# Pairing a minibinder with a methyltransferase sheet

The edge of a β-sheet poses a double chemical problem: its backbone needs hydrogen-bond partners in the right register, while the greasy side chains around it need cover that does not strand nearby charges. Such a site was offered here by a methyltransferase type 11 domain-containing protein from Streptomyces, possibly just one domain of it. Every structure and binding outcome below was predicted, not measured.

Target sequence: MLFSEVIEHLVDPDAALDEIRRILRPGGHLMLSTPNLAAWYNRALLLAGVQPVFSEVSLRGIHGRPGREVVGHLRLYTARALREFVAASGFTVVTLEGAPFHGVPRPLRPLDRLACARPQLASILLLHARRT

Starting minibinder, 93 residues: HPYREYPLRDERVRARLIRLLRQMPADNFAVLFPFRLESGRVIGMIVAGEYDAGGELNVEVHVPADAPVSDADVERVLDENEETFHRFARMLQ

Computed backbone of the complex, before any changes:
């Protein structure tokens, strides 16, 4: 299964949040997900000088880390950046949770699941906010 | 402007969307799904719901104004993101 369609991030996040805010009433609920730049393995990869997972330098191939498939992510978020961006866009962040990523190699999936207890380390960020 | 409402034409797809969105324990909400077009471009698809005074769920799909979206694309987004949607529903509980 290709993991690209399951793992999602914002392509034009400013315009999208503006439109969501326009559609929602004050107090309405916003739900979104995005890959975590600072996931537990990306911290180790960066220390080793390896290109983090979810980041790509070419639309044609993967460079600077193992792998073959390009997803085309244009922007990546840490938990802090996501909270601050959503808050600056006219929302109050209620909850940020971690979720596992199906693309993690099978021997490492238990660590990925454990990392979900700390959203800052999780593979995937799930955010809940309320429109102000 | 950069986004437009996408009018769902297929009543089967609309009914399916309503059934999924009824699981959200909220009266007014929006969910942002990334969606990959055939060109390889990833867009944000906004799926929104609001209950009216009569208790009926009204649903809207919003996409970038220049995005070539179809009812089949909306269905594919639902198929690919069903687990994520259920996680969002649990977060609201």
């Amino acid at each position: 299964m290709l993991f690209s369609e399951v793992i999602e991030h914002l392509v034009d996040p400013d315009a999208a949040l503006d439109e969501i805010r326009r559609i929602l009433r004050p107090g309405g609920h916003l739900m979104l997900s995005t890959p975590n730049l600072a996931a537990w393995y990306n911290r180790a990869l960066l220390l080793a000088g390896v290109q983090p997972v979810f980041s790509e330098v070419s639309l044609r191939g993967i460079h600077g880390r193992p792998g073959r498939e390009v997803v085309g992510h244009l922007r990546l978020y840490t938990a802090r950046a996501l909270r601050e961006f959503v808050a600056a866009s006219g929302f109050t962040v209620v909850t940020l949770e971690g979720a596992p990523f199906h693309g993690v190699p099978r021997p490492l999936r238990p660590l990925d699941r454990l990392a979900c207890a700390r959203p800052q380390l999780a593979s995937i960020l799930l955010l809940h906010a309320r429109r102000t | 402007h950069p986004y437009r409402e996408y009018p769902l034409r297929d009543e089967r797809v609309r009914a399916r969307l309503i059934r999924l969105l009824r699981q959200m324990p909220a009266d007014n909400f929006a969910v942002l799904f990334p969606f990959r077009l055939e060109s390889g471009r990833v867009i944000g698809m906004i799926v929104a719901g609001e209950y009216d005074a009569g208790g009926e769920l009204n649903v809207e799909v919003h996409v970038p104004a220049d995005a070539p979206v179809s009812d089949a694309d909306v269905e594919r987004v639902l198929d690919e993101n069903e687990e994520t949607f259920h996680r969002f529903a649990r977060m609201l509980q």

In the starting model, the binder's second strand paired with the target's backbone at His29 and Met31. On one side, the binder's sheet met the target helix bearing Ala16, Glu19, Ile20 and Ile23. On the other, its second helix lay across target Met31 and Leu126. Each step introduced one or more binder mutations into the running best, and only steps that improved on it were kept.

## The two faces of the paired strand

Step 1 was L92F, and the computed result was weaker binding. In the binder's second helix, Leu92 rested against target His29, Met31 and His128, and phenylalanine reached the same residues. New contacts appeared elsewhere, so the loss had no obvious cause, though a rigid ring may fit less comfortably here.

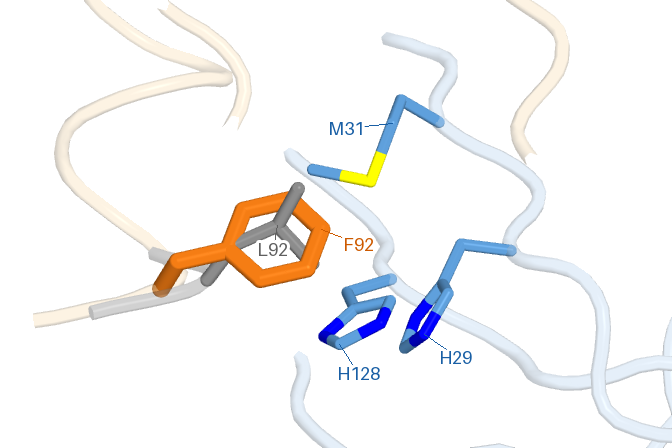
L92F beside target His29, Met31 and His128, with the old side chain in gray, the new one in orange and target residues in blue. Only one of the repeated predictions is pictured each time, with dashes for its possible hydrogen bonds; the description keeps to bonds found in a majority of the models.

Step 2, H62F, gave a better predicted binder. His62, on the binder's fourth strand, had hydrogen-bonded to target Glu19 and leaned on Ile23. Phenylalanine gave up the bond and kept Ile23, while binder Val42 gained a backbone hydrogen bond with target Val11. A nonpolar cover for Ile23 was plausibly worth more than a polar bond that water could replace. H62F was carried forward.

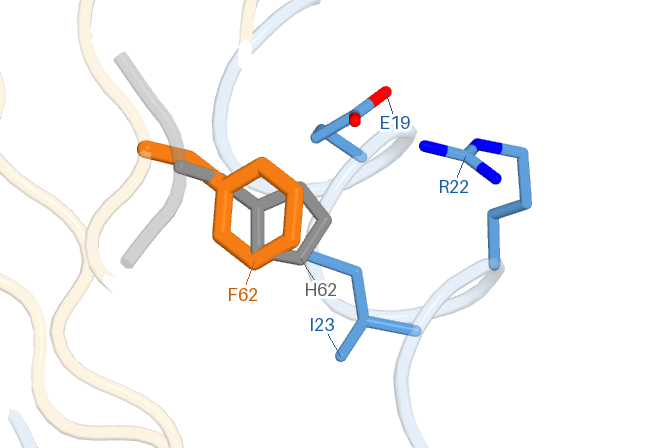
H62F with target Glu19, Arg22 and Ile23.

In step 3, the H1R+A48V+R87M+M91L variant was predicted to bind far less strongly than the running best. In the binder's second helix, Leu91 lost methionine's reach to target Met31 and Leu127, and Met87 only grazed Ala99 and Leu126, where arginine had rested. Val48 gained target Ile23, but the terminal Arg1 brought positive charge close to target Arg22. The binder moved, and poorer packing and repulsion could both have contributed.

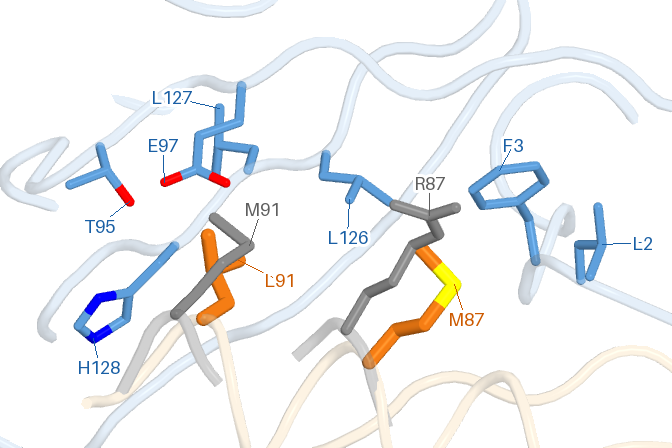
M91L and R87M near target Glu97, Leu126, Leu127 and His128.

## The target helix and its rim

For step 4, Y3F+A15R+R36E+G44D, the prediction was tighter binding. Phe3, on the binder's first strand, kept tyrosine's contacts with target Ala15, Ala16 and Glu19. Asp44, on the third strand, reached target Ala16, which glycine had not. Glu36 surrendered arginine's hydrogen bond to the target's Val71 backbone, and binder position 15 stayed clear of the interface. Binder Leu32 added a backbone hydrogen bond with target Ser33, although Val42 lost its bond with Val11. The longer strand pairing may have helped, but no single mutation could be credited. All four were kept.

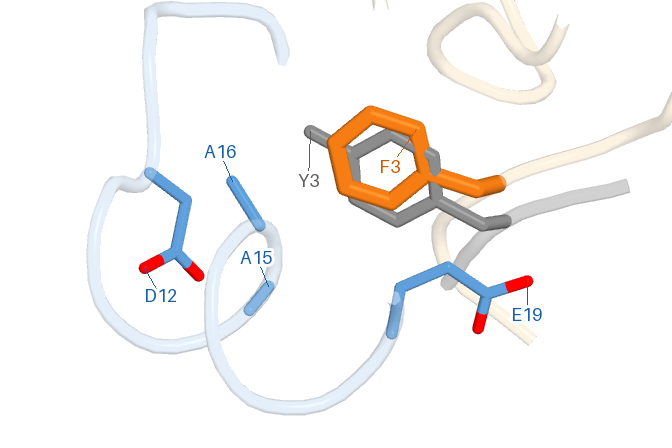
Y3F beside target Ala15, Ala16 and Glu19.

Step 5, P2A+F3Y+P7E+P34E, brought no change in predicted binding and was not adopted. Tyrosine met the same target residues as Phe3, suggesting that the hydroxyl mattered little. Ala2 loosened its hold on target Ala15, Glu34 left target His73, and position 7 remained outside the interface. Even the backbone bond to target Ser33 disappeared without apparent cost.

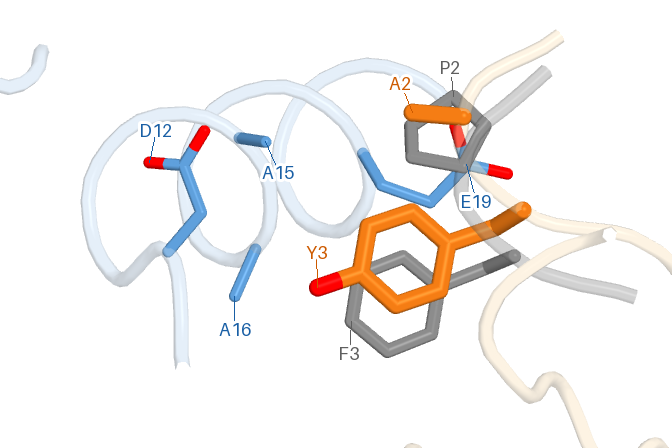
F3Y and P2A near target Asp12, Ala15, Ala16 and Glu19.

In step 6, D27E+A30L+D44S+E50A was computed to bind much more weakly than the running best. Binder Asp27 and Glu50 had each formed a salt bridge with target Arg25, and neither replacement did. Ser44 lost target Ala16. Leu30 retained alanine's strand pairing and its contacts with target Ile20 and Leu24, but the binder shifted and Phe3 slid off target Ala15 and Ala16. Abandoning Arg25 and adding bulk at position 30 were both plausible causes.

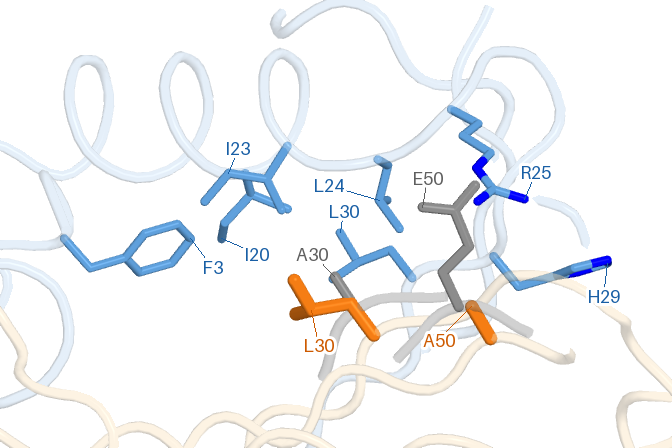
A30L and E50A with target Ile20, Leu24, Arg25 and His29.

## Around the strand edge

Step 7 combined N28T+R41K+F88Y+L92K, and computed binding fell sharply. In the binder's second helix, Tyr88 gained hydrogen bonds to target Ser33 but lost Leu126. Lys92 made a backbone hydrogen bond to target Glu97, leaving leucine's place against His29, Met31 and His128. Thr28 stayed strand-paired but lost asparagine's hold on target Leu24 and Arg25, while Lys41 remained peripheral. The new polar bonds apparently could not repay the lost packing.

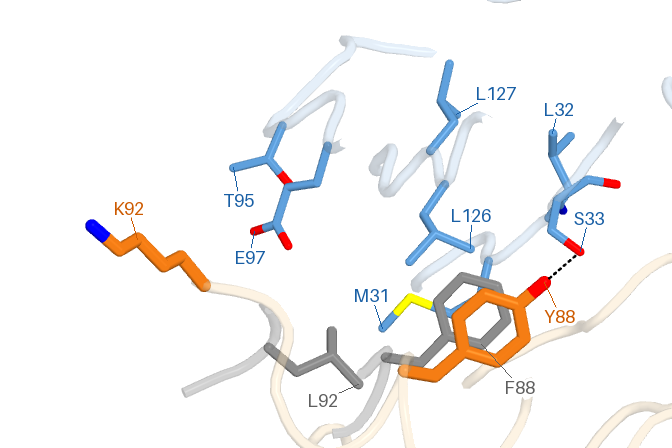
F88Y and L92K with target Met31, Ser33, Glu97 and Leu126.

Step 8, E50D, left predicted binding unchanged, so glutamate stayed. The shorter acid on the binder's third strand still formed the salt bridge with target Arg25, suggesting some freedom in how that charge was delivered.

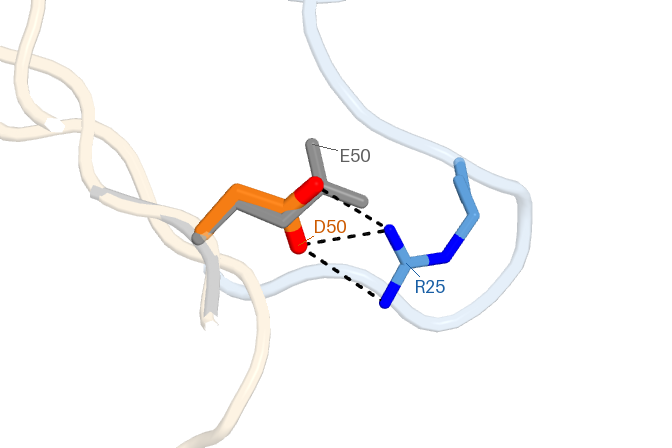
E50D with target Arg25.

In step 9, the L32V variant was predicted to bind less strongly than the running best. From the pairing strand, binder Leu32 had reached target Ala16, Ile20 and Leu32. Valine kept only Ile20 among these and lost the backbone bond with target Ser33. Although valine suits β-strands, it was probably too short to fill this space between the target's helix and sheet.

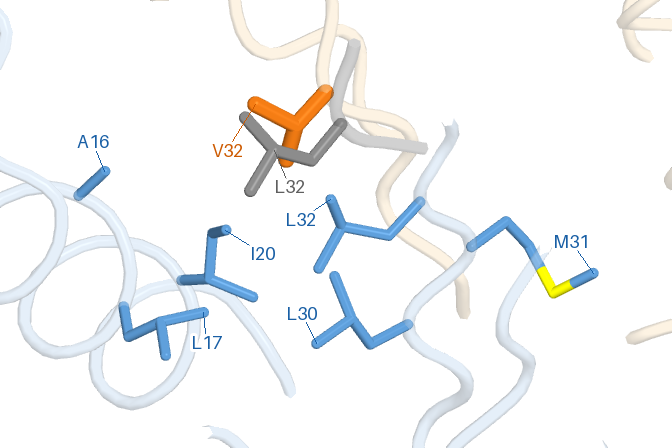
L32V among target Ala16, Ile20, Met31 and Leu32.

Modelling step 10, T84H, showed unaltered binding, and threonine was retained. Thr84, in the binder's second helix, had only brushed the target. Histidine hydrogen-bonded to target Ser33 and met Ile124 and Leu126, but binder Met91 lost target Met31. Gains and losses may have cancelled.

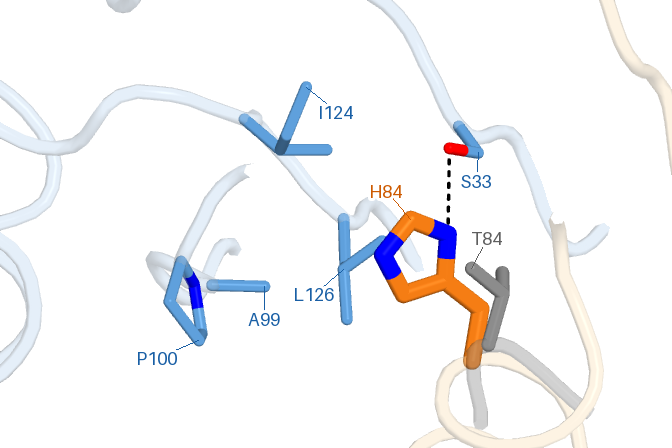
T84H near target Ser33, Ile124 and Leu126.

Step 11, A30I+L32Y+D66N+F88W, made a worse predicted binder. Ile30 extended to target Ile23 and Leu30, Tyr32 preserved leucine's contacts, and the loop residue Asn66 merely skimmed target His9. Trp88, however, lost target Leu126, and the salt bridge between binder Asp27 and target Arg25 broke. Enlarging several central side chains together may have disturbed the fit around them.

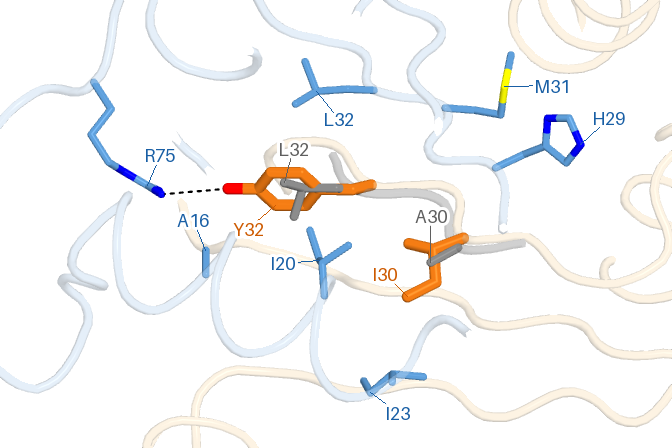
L32Y and A30I with target Ala16, Ile20, Ile23, Met31 and Leu32.

## Side chains along the binder's sheet

In step 12, M45I was expected to bind about as strongly as the running best and was set aside. Neither side chain at this third-strand position engaged the target, so the interface had little reason to respond.

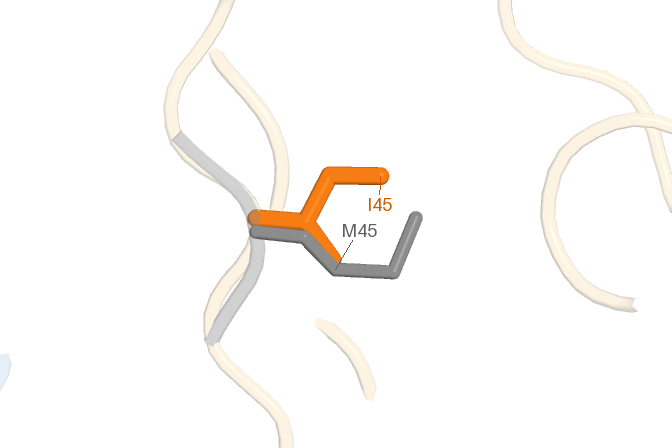
M45I, with no target residue near enough to be drawn.

Step 13, R41E, was also computed to leave binding unaltered and was not kept. Arginine on the binder's third strand had grazed target His9, whereas glutamate settled against it. Tolerance of a charge reversal suggested that electrostatics counted for little here.

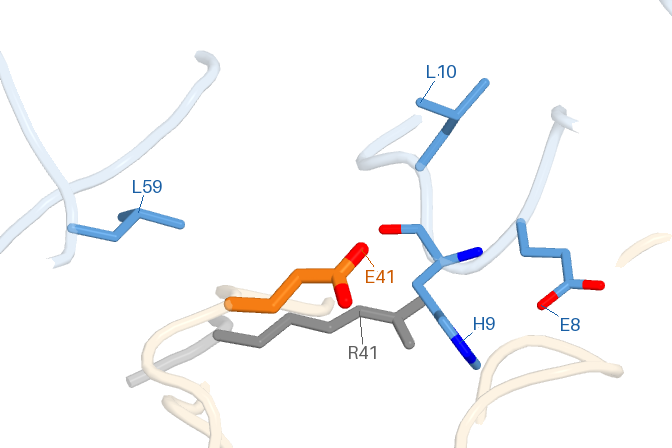
R41E near target Glu8, His9 and Leu10.

Step 14, V31N, meant no change in predicted binding, and valine stayed. Binder Val31 lay against target Met31, which asparagine hardly reached. Despite its place in the pairing strand, this side chain seemed dispensable, perhaps because the binder's helix also covered that methionine.

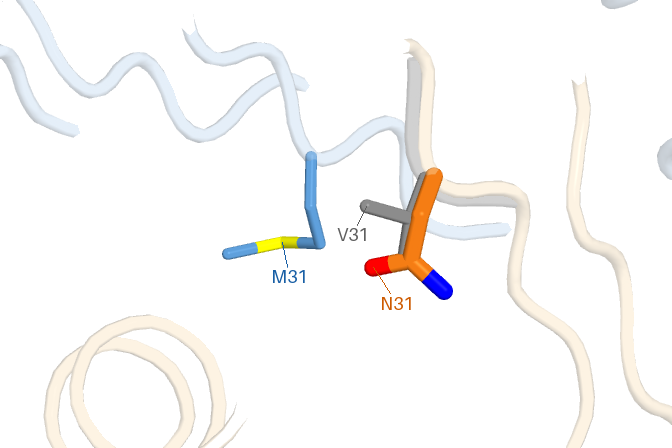
V31N beside target Met31.

## The pairing strand and its flanks

In step 15, the F3N+N28K+I46L+R87V variant was modelled to bind far less strongly than the running best. Asn3 left the target's Ala15, Ala16 and Glu19 for Ile7. Lys28 lost both strand pairing with target His29 and the bond to the Arg25 backbone, turning to Ile23. Leu46 kept target Ile20 but exchanged Glu19 for Val6, and Val87 kept Leu126 but lost Ala99. The binder was displaced, probably because several anchors changed at once.

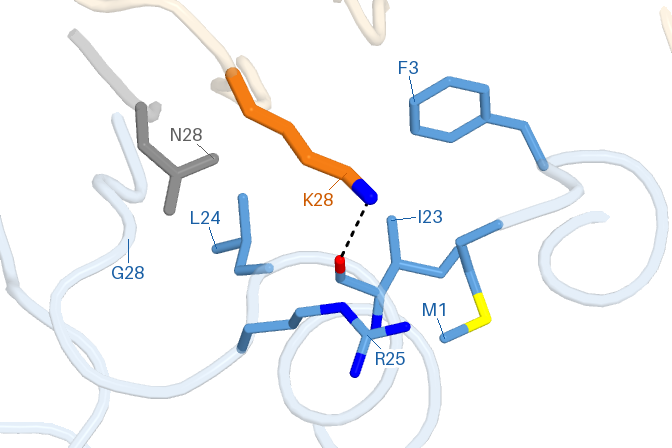
N28K near target Ile23, Leu24, Arg25 and Gly28.

Step 16, F3Y+Y6L+N28Q+D44N, gave about the same computed binding and was not taken up. Gln28 preserved asparagine's contacts and added a hydrogen bond to the target's Ile23 backbone. Tyr3 held its place on the target helix, Asn44 still met target Ala16, and position 6 stayed out of contact. An amide at 28 and a ring at 3 apparently sufficed, and position 44 did not seem to need a charge.

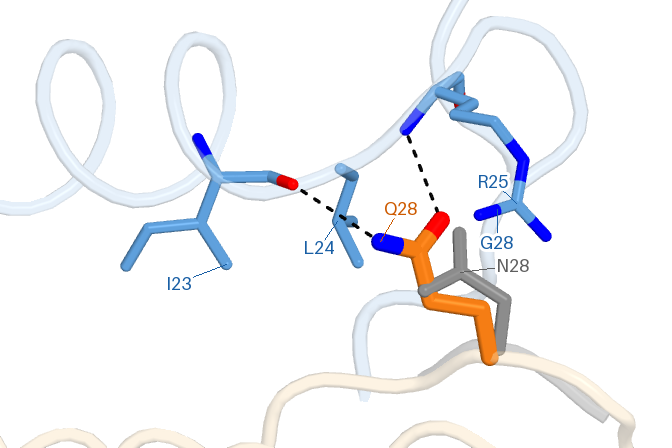
N28Q with target Ile23, Leu24, Arg25 and Gly28.

Step 17, N28S+V42F+D44Q+F88L, produced a worse binder in the prediction. Like threonine earlier, Ser28 remained strand-paired but lost target Leu24 and Arg25. Leu88 kept target Met31 and Leu126 while losing Leu32 and Ser33. On the third strand, Phe42 traded target His73 for Leu74, and Gln44 traded Ala16 for Val11. The smaller side chains at 28 and 88 were reasonable suspects, though neither was tested alone.

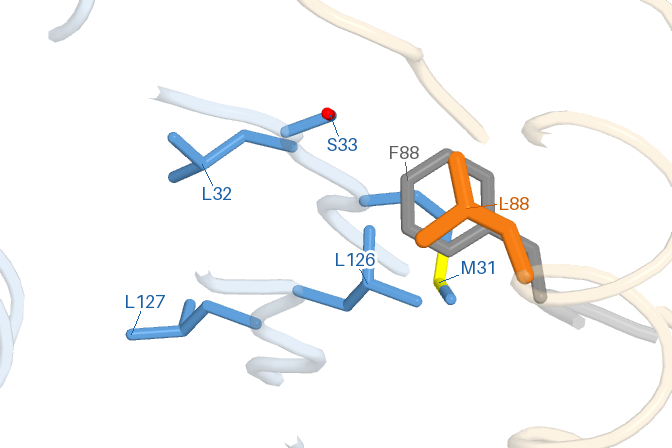
F88L with target Met31, Leu32, Ser33 and Leu126.

In step 18, A30S was predicted to match the running best in binding, so alanine remained. Serine kept the contacts with target Ile20 and Leu24 and the pairing with His29 and Met31. Small size may have mattered more here than strict hydrophobicity.

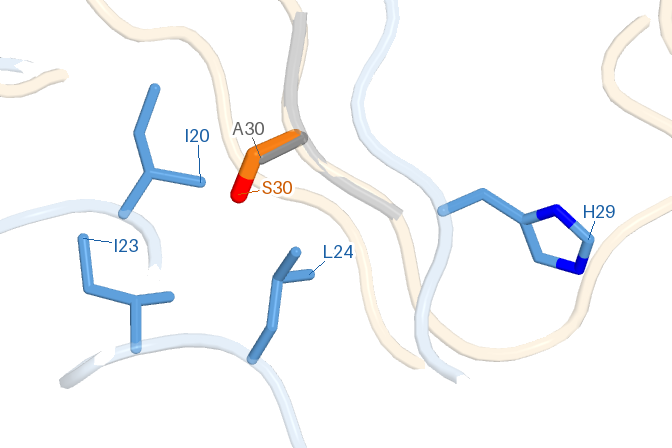
A30S with target Ile20, Leu24 and His29.

For step 19, D44E, computed binding was unaltered, and aspartate stayed. The longer binder side chain still met target Ala16 and also reached Val11, without evident benefit.

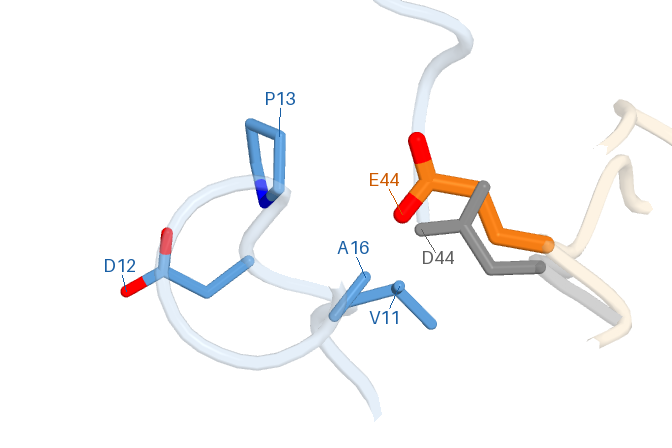
D44E near target Val11, Asp12, Pro13 and Ala16.

## What this target wants

The best design overall carried H62F from step 2 and Y3F+A15R+R36E+G44D from step 4. It was predicted to bind better than the start, with a confidently modelled interface.

Final sequence: HPFREYPLRDERVRRRLIRLLRQMPADNFAVLFPFELESGRVIDMIVAGEYDAGGELNVEVFVPADAPVSDADVERVLDENEETFHRFARMLQ

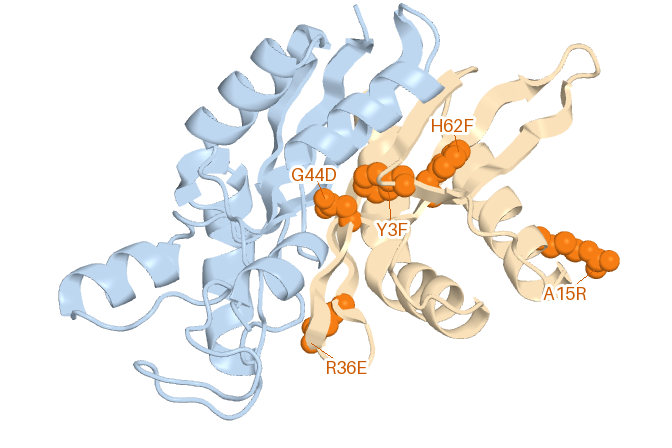
The final complex, with the target in pale blue, the binder in pale orange and side chains that differ from the start as orange spheres.

The predictions favored a binder strand paired with target His29 and Met31, carrying an amide at position 28, a small residue at 30 and leucine at 32. Against the target helix, they favored aromatic rings at binder positions 3 and 62, with Ile46 over target Ile20. Target Arg25 was met by acids at binder 27 and 50, the latter either glutamate or aspartate. Across the target's sheet, the preferred binder residues remained Arg87, Phe88, Met91 and Leu92, covering the patch around target Met31 and Leu126. Binder positions 31, 41, 44, 45 and 84 tolerated at least some change.

Single mutations argued against shortening binder Leu32 to valine or enlarging Leu92 to phenylalanine. Less certainly, since these changes came in groups, the predictions discouraged bulk at position 30, replacing Phe88, losing the amide at 28, abandoning target Arg25, placing positive charge near target Arg22, and trading the second helix's nonpolar packing for hydrogen bonds.